Side-chain swaps in a minibinder against an Acinetobacter DUF2004 protein

The target is a DUF2004 domain-containing protein from Acinetobacter: MKILETEVGILEFNYGWTKPISIDIDFQSFEINLVFEAFDGELVSDQQLNNYKLFKQEQSKYEGSILRLINEYILKESIQNKKFTPTSLVFKRDGSFGLLCDCDWDIDQGVVVILSPNEMVKNQDYFL

The starting binder is: EEERERYRREIDELVRRMIRLFEEAMERIREVDDEERRKILRGLRLAVKSVIRQLEELYEEYEGDPELREQIEEDLRELRRMLDRVKELLSEN

Structure prediction before any mutation:
Amino acid sequence: MKILETEVGILEFNYGWTKPISIDIDFQSFEINLVFEAFDGELVSDQQLNNYKLFKQEQSKYEGSILRLINEYILKESIQNKKFTPTSLVFKRDGSFGLLCDCDWDIDQGVVVILSPNEMVKNQDYFL
Amino acid sequence: EEERERYRREIDELVRRMIRLFEEAMERIREVDDEERRKILRGLRLAVKSVIRQLEELYEEYEGDPELREQIEEDLRELRRMLDRVKELLSEN
Repeated sequence: MKILETEVGILEFNYGWTKPISIDIDFQSFEINLVFEAFDGELVSDQQLNNYKLFKQEQSKYEGSILRLINEYILKESIQNKKFTPTSLVFKRDGSFGLLCDCDWDIDQGVVVILSPNEMVKNQDYFL
Repeated sequence: EEERERYRREIDELVRRMIRLFEEAMERIREVDDEERRKILRGLRLAVKSVIRQLEELYEEYEGDPELREQIEEDLRELRRMLDRVKELLSEN
């Protein structure tokens, strides 16, 4: 098991550098997987670390944006079975990041709430 | 010429490492609980898609080299089969 000590904590390599984190969406607490995209042999980049530090510094604001963006998407798409479950907060090497969610309305693809560079909700293949 | 051979080596190493990661993951998911299994598969999906994107960029960059493009196409077919397998496994449950 590979580990990496960073300024944002101890990470385990699990097809990316990962650790468990907690987020609060709509008055619910979720334990999710923090993921820094990295191929085998790569470290976490400075940009990825700085983006996560920004997320942590503004976490309540990002959590509010996630809820707003998901609610707007559900309304726009006329979705009836509205259950979604956050699973992973992913920081890509290109500087983008977003929250992956399982959702009842798209079991195969789920959705991602992209938070940077632009806020939007898409299927996960768009982002990954 | 020297550039082409260097890129070819880099592509081969990247694909070989991805195959090794995939094989390791397939062994790991047999031995872990369902929550860890899904974490592994989601991470693997991200990794395979990253390699596919890198090869697709190289494919476009080398449109004047049909031999290199043919090798990349072969590698992409294998990687896309891996991705399909990962997605299939994520849908089981």

All structures and binding effects here are computational predictions, with no experimental measurements behind them.

We begin with G43W in the binder's second helix, where the glycine only grazes target Y15. Predicted binding worsens sharply. The tryptophan lies against target N14, but the binder shifts, and its L14, R17 and M18 come away from target F39. The indole probably needs more room than the original pose allows.

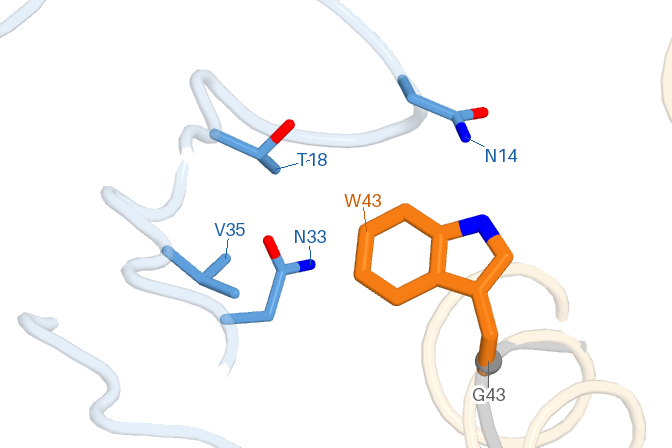
G43W near target N14, T18, N33 and V35, with the old binder overlaid on the new pose, the old side chain gray, the new one orange and target residues blue. In every panel, a dashed line is a polar contact in that particular model; only those that persist from model to model count as bonds in the text.

E24N changes a first-helix glutamate that just brushes target Y15. The variant shows reduced binding in the model. The asparagine gains a hydrogen bond to that tyrosine, so the contacts don't explain the loss.

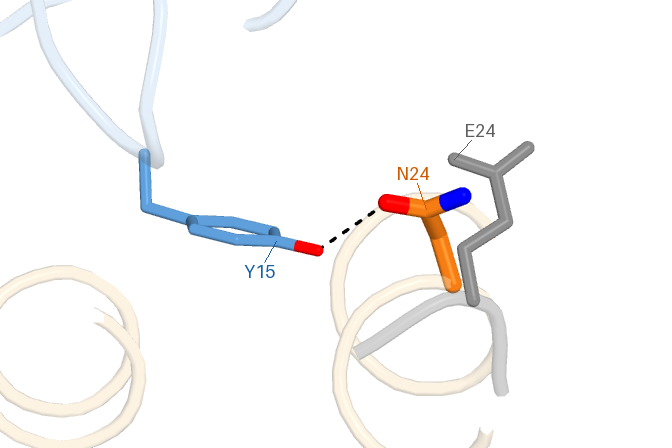
E24N beside target Y15.

R45M replaces a second-helix arginine that hydrogen-bonds to target Q124 and rests on target L128. Relative to the parent sequence, still the starting binder, computed binding deteriorates. Methionine keeps the L128 contact but gives up the hydrogen bond, suggesting that the arginine's polar tip matters.

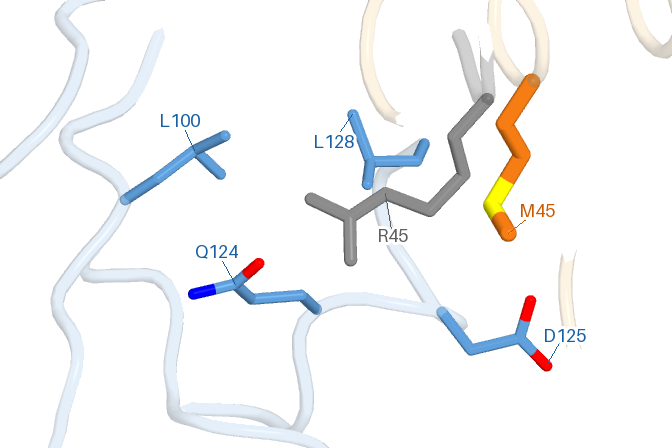
R45M with target L100, Q124, D125 and L128.

Next door, L46E alters a leucine lying against target E37. The calculations indicate that it strongly disfavors complex formation. No reliable pose emerges, so we can only infer the cause: a carboxylate here would face both the acidic E37 and the target's nonpolar V35, V90, L100 and L128.

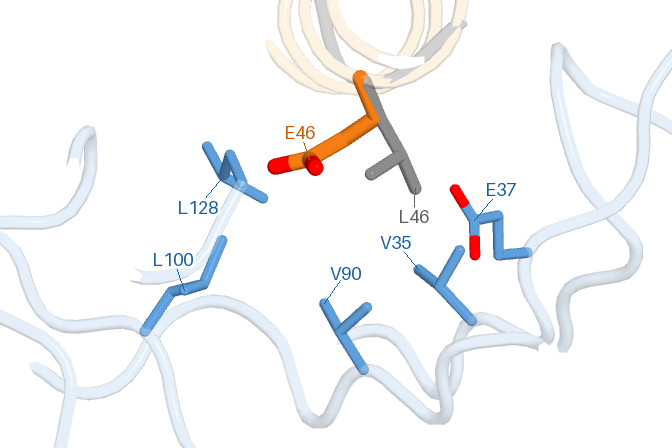
The L46E variant overlaid on the earlier pose, with target V35, E37, V90, L100 and L128.

K49W, a turn further along, replaces a lysine that forms a salt bridge with target D125 and leans on target L128. With it in place, predicted binding rises. The indole covers both residues, and its broad face plausibly buries enough surface to outweigh the lost ion pair. Binder L46 now reaches target V90, while binder R53 leaves target E37 and the like-charged K92 for the backbone of D125. The K49W variant becomes the parent sequence.

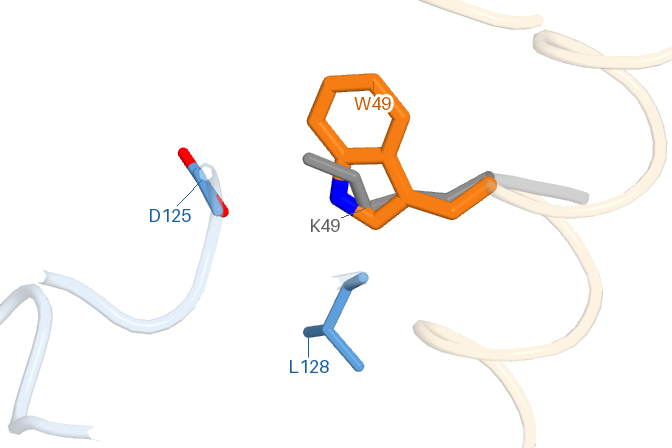
K49W against target D125 and L128.

The next step is L21R+E36R+R45L. In the first helix, L21 sits against target Y15, F39 and D40; in the second, E36 hydrogen-bonds to target N14, and R45 contacts target Q124 and L128. This binder is predicted to be much weaker than the parent sequence, and it docks differently. Its R21 now pairs with target D102 and Q124, R36 skims target D125, and L45 lands on target Y15. Changing both ends of the interface probably undoes the original fit, though no single swap can be blamed.

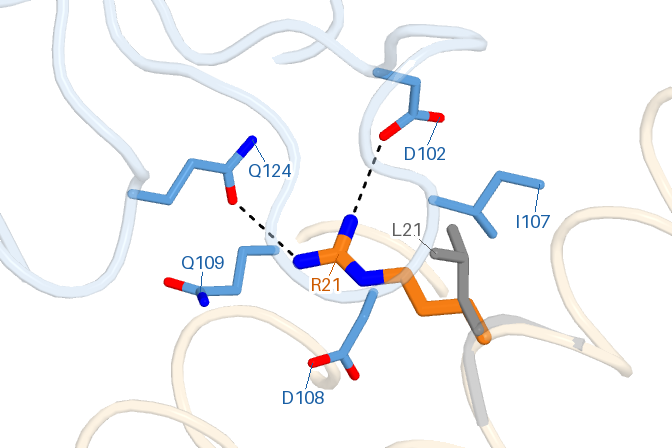
L21R with target D102, I107, D108, Q109 and Q124, the old binder overlaid on the new pose.

R17Q+K39L+L44F changes an arginine that lies on target F39 and bonds to both the carboxylate and backbone of target D40, a lysine at the fringe of target N14 and N33, and a leucine against target Y15. Modelled binding worsens. Q17 hardly reaches D40, though L39 meets N33 and F44 stays on Y15. Binder A25 also loses Y15, and binder E36 its bond to N14. The missing salt bridge and the looser hold on the tyrosine may both contribute.

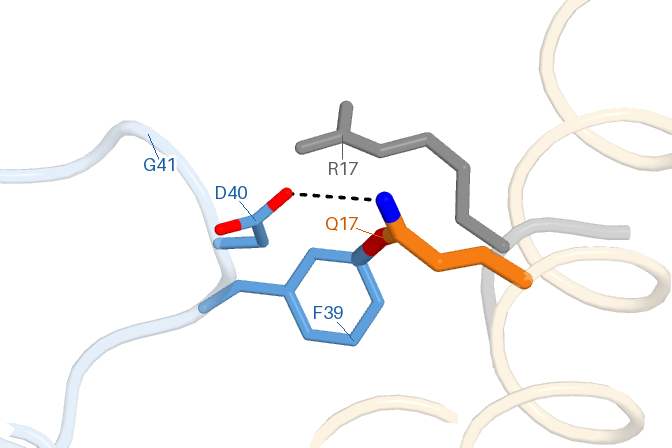
R17Q near target F39, D40 and G41.

R28D reverses the charge of a first-helix residue that hydrogen-bonds to target N14. The variant shows greatly reduced predicted binding. The aspartate bonds to target Y15 instead. It is probably too short to reach N14, and its charge may sit badly against this acidic target.

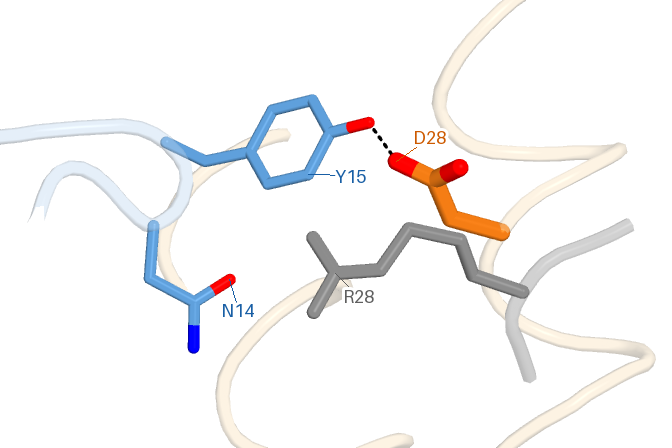
R28D with target N14 and Y15.

G43N+L46I+Q54E runs along the second helix. G43 is only just in reach of target N14 and Y15, L46 touches target E37 and V90, and Q54 has no stable partner. Relative to the parent sequence, computed binding improves. N43 rests on Y15 and hydrogen-bonds to the target's N14 backbone and N33. I46 settles among target V35, V90, L100 and L128, and E54 lies on target F39 while forming a salt bridge with target R93.

Each new side chain seems suited to its surroundings: a compact amide among polar groups, a branched hydrocarbon on a greasy patch, an acid opposite an arginine. We can't apportion the credit, however. Elsewhere, binder R28 and A47 pick up target Y15 and binder R45 pairs with target D125, while binder R17 and M18 release target F39. All three swaps join K49W in the parent sequence.

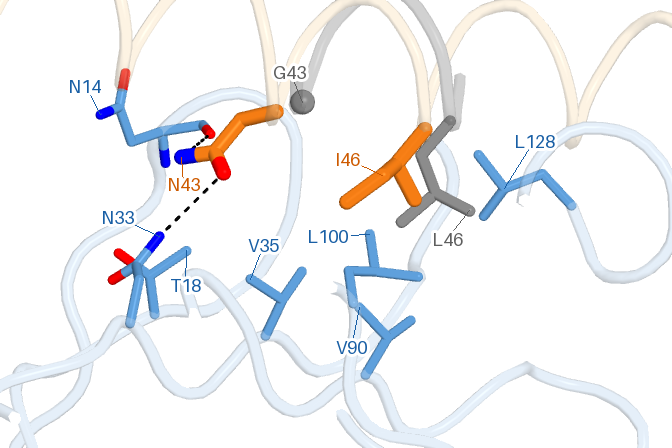
L46I and G43N among target N14, T18, N33, V35, V90, L100 and L128.

K39E changes the second-helix lysine, which now lies against target N33. The calculations find it roughly neutral toward complex formation, and it is not kept. The glutamate makes only glancing contact with target N14 and N33, so this edge position seems to contribute little.

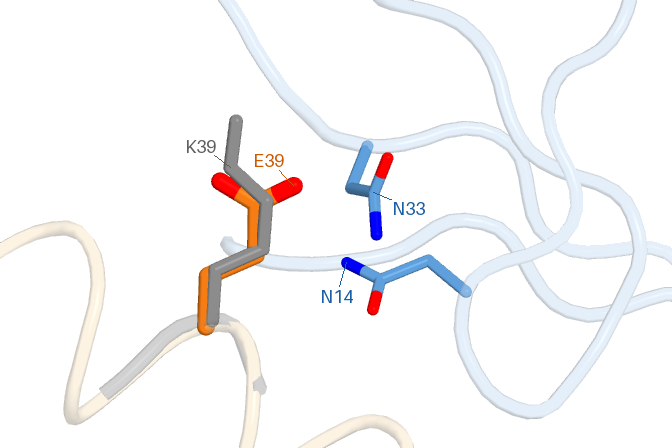
K39E near target N14 and N33.

R53W replaces a second-helix arginine that rests on target L128 and hydrogen-bonds to the backbone at target D125 and L128. With it in place, predicted binding falls. The tryptophan retains only the bond to L128. That residue ends the target chain as modelled, and a flexible, positive side chain with several hydrogen-bond donors likely suits the spot better than a rigid ring.

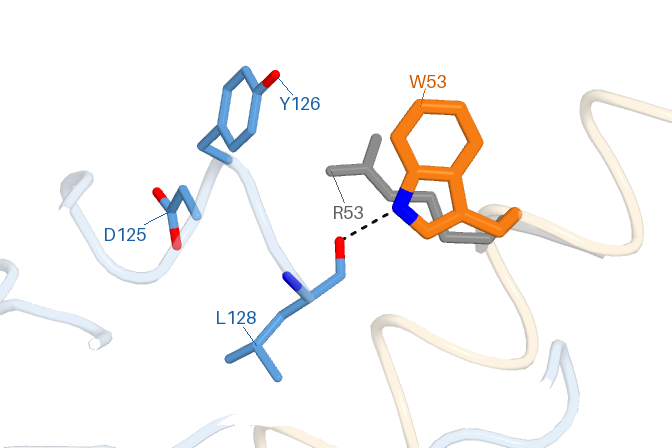
R53W with target D125, Y126 and L128.

In R17K+L21I+N43Y, the outgoing arginine pairs with target D40, the leucine touches target F13, Y15 and D40, and the asparagine links target N14, Y15 and N33. The model makes this a weaker binder than the parent sequence. Y43 spreads over target N14, Y15, T18, N33 and V35 and keeps the bond to N33, though not the one to the N14 backbone. But K17 loses the salt bridge, I21 touches only Y15, and binder E24 and A25 let go of that tyrosine. These losses may outweigh whatever the larger ring adds.

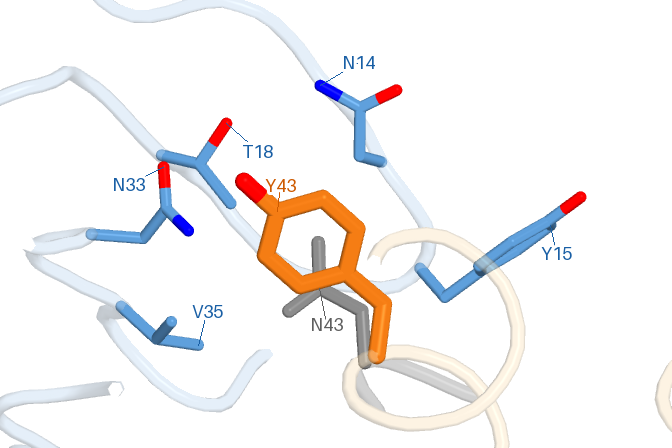
N43Y with target N14, Y15, T18, N33 and V35.

L21V alone shortens that same leucine between target F13, Y15 and D40. Predicted binding worsens. Valine reaches only Y15, and binder E24 and A25 lose their hydrogen bonds to it, although binder R17 regains the target's D40 backbone. As with isoleucine, a side chain branched close to the backbone seems unable to span this site.

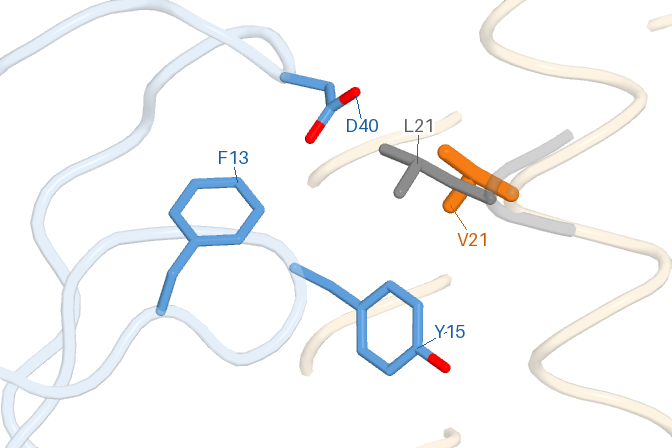
L21V with target F13, Y15 and D40.

L21F+E36F+S50G changes the leucine again, along with two second-helix residues: a glutamate now marginal to target N14 and a serine against target E37. The variant shows reduced binding in the calculations. F21 keeps the leucine's partners, F36 stays peripheral, and G50 scarcely meets target E37 or F39. Binder R17 loses its salt bridge to target D40, and binder E24 and A47 lose target Y15. The bigger ring may nudge its neighbours away, or glycine may loosen the helix; this step can't separate them.

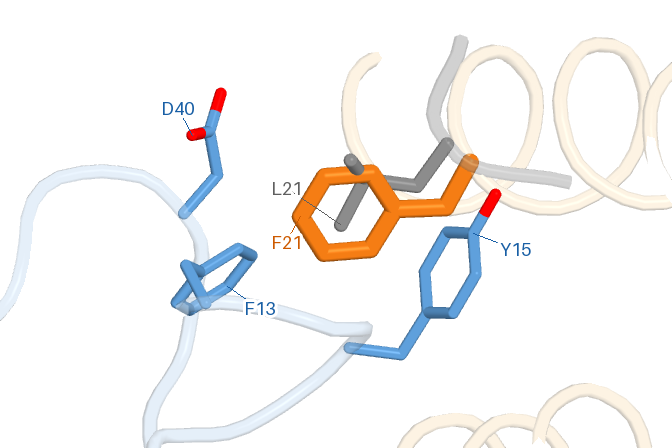
L21F with target F13, Y15 and D40.

R42D reverses a second-helix arginine that lies on target T87 and pairs with target D102. Relative to the parent sequence, predicted binding is essentially unchanged, and the swap is not adopted. The aspartate finds no lasting partner, and binder R45 slips off target L128. The salt bridge is evidently dispensable, perhaps because water competes for it.

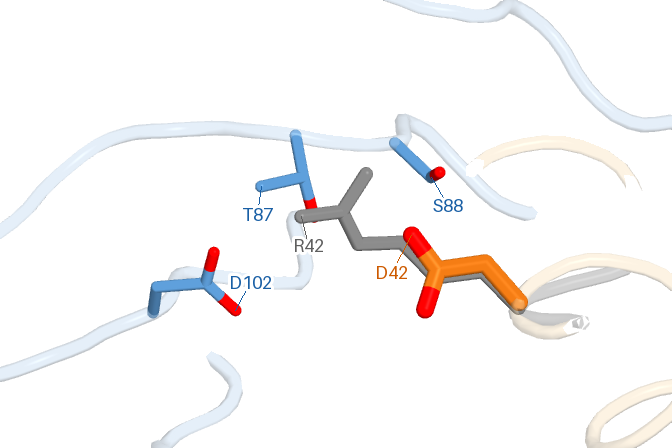
R42D near target T87, S88 and D102.

L21V+E36I+E54A changes the leucine among target F13, Y15 and D40, the glutamate near target N14, and the glutamate that lies on target F39 and pairs with target R93. The calculations indicate that it strongly disfavors complex formation. V21 again touches only Y15, I36 has no steady partner, and A54 keeps F39 but loses R93. The salt bridge from binder R17 to target D40 also breaks. The drop exceeds that for L21V alone, so the other swaps probably add to the cost, with the lost R93 pairing a reasonable suspect.

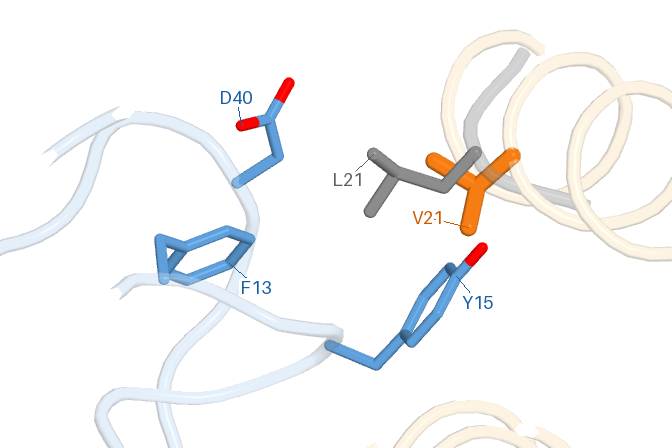
L21V, from the combined variant, with target F13, Y15 and D40.

The best design is therefore G43N+L46I+K49W+Q54E. It has a confidently modelled interface and is predicted to bind far better than the starting binder.

Its sequence is: EEERERYRREIDELVRRMIRLFEEAMERIREVDDEERRKILRNLRIAVWSVIRELEELYEEYEGDPELREQIEEDLRELRRMLDRVKELLSEN

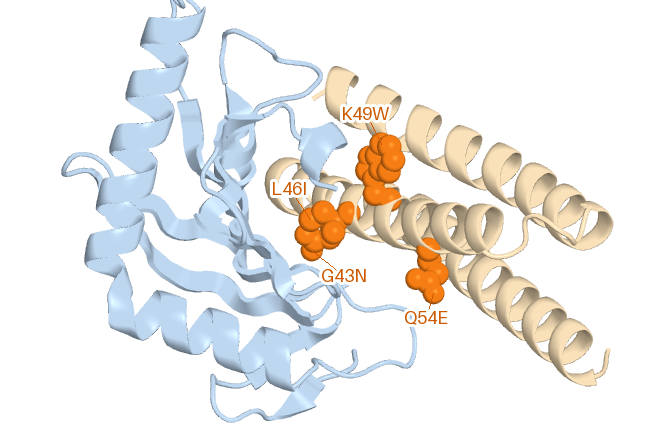
The final complex, with the target pale blue, the binder pale orange and the side chains that differ from the start as orange spheres.

The predictions favor a binder that cradles target Y15 between its first two helices, with leucine at 21, arginine at 28 to bond to target N14 and Y15, and a compact hydrogen-bonding residue such as asparagine at 43. Binder position 46 wants a hydrophobic side chain for the target's V35, V90, L100 and L128 patch. Around target Q124, D125 and L128, the model prefers tryptophan at binder position 49, flanked by arginines at 45 and 53. Salt bridges from binder R17 to target D40 and from binder E54 to target R93 look worth keeping, though like N43 and I46 those residues were changed only in combinations.

Binder positions 39 and 42 each tolerate a charge reversal. The calculations argue against acids at 28 or 46, tryptophan at 43 or 53, valine at 21, asparagine at 24 and methionine at 45, and they caution that a new contact can cost more than it gains if the established hold on target Y15 or F39 loosens.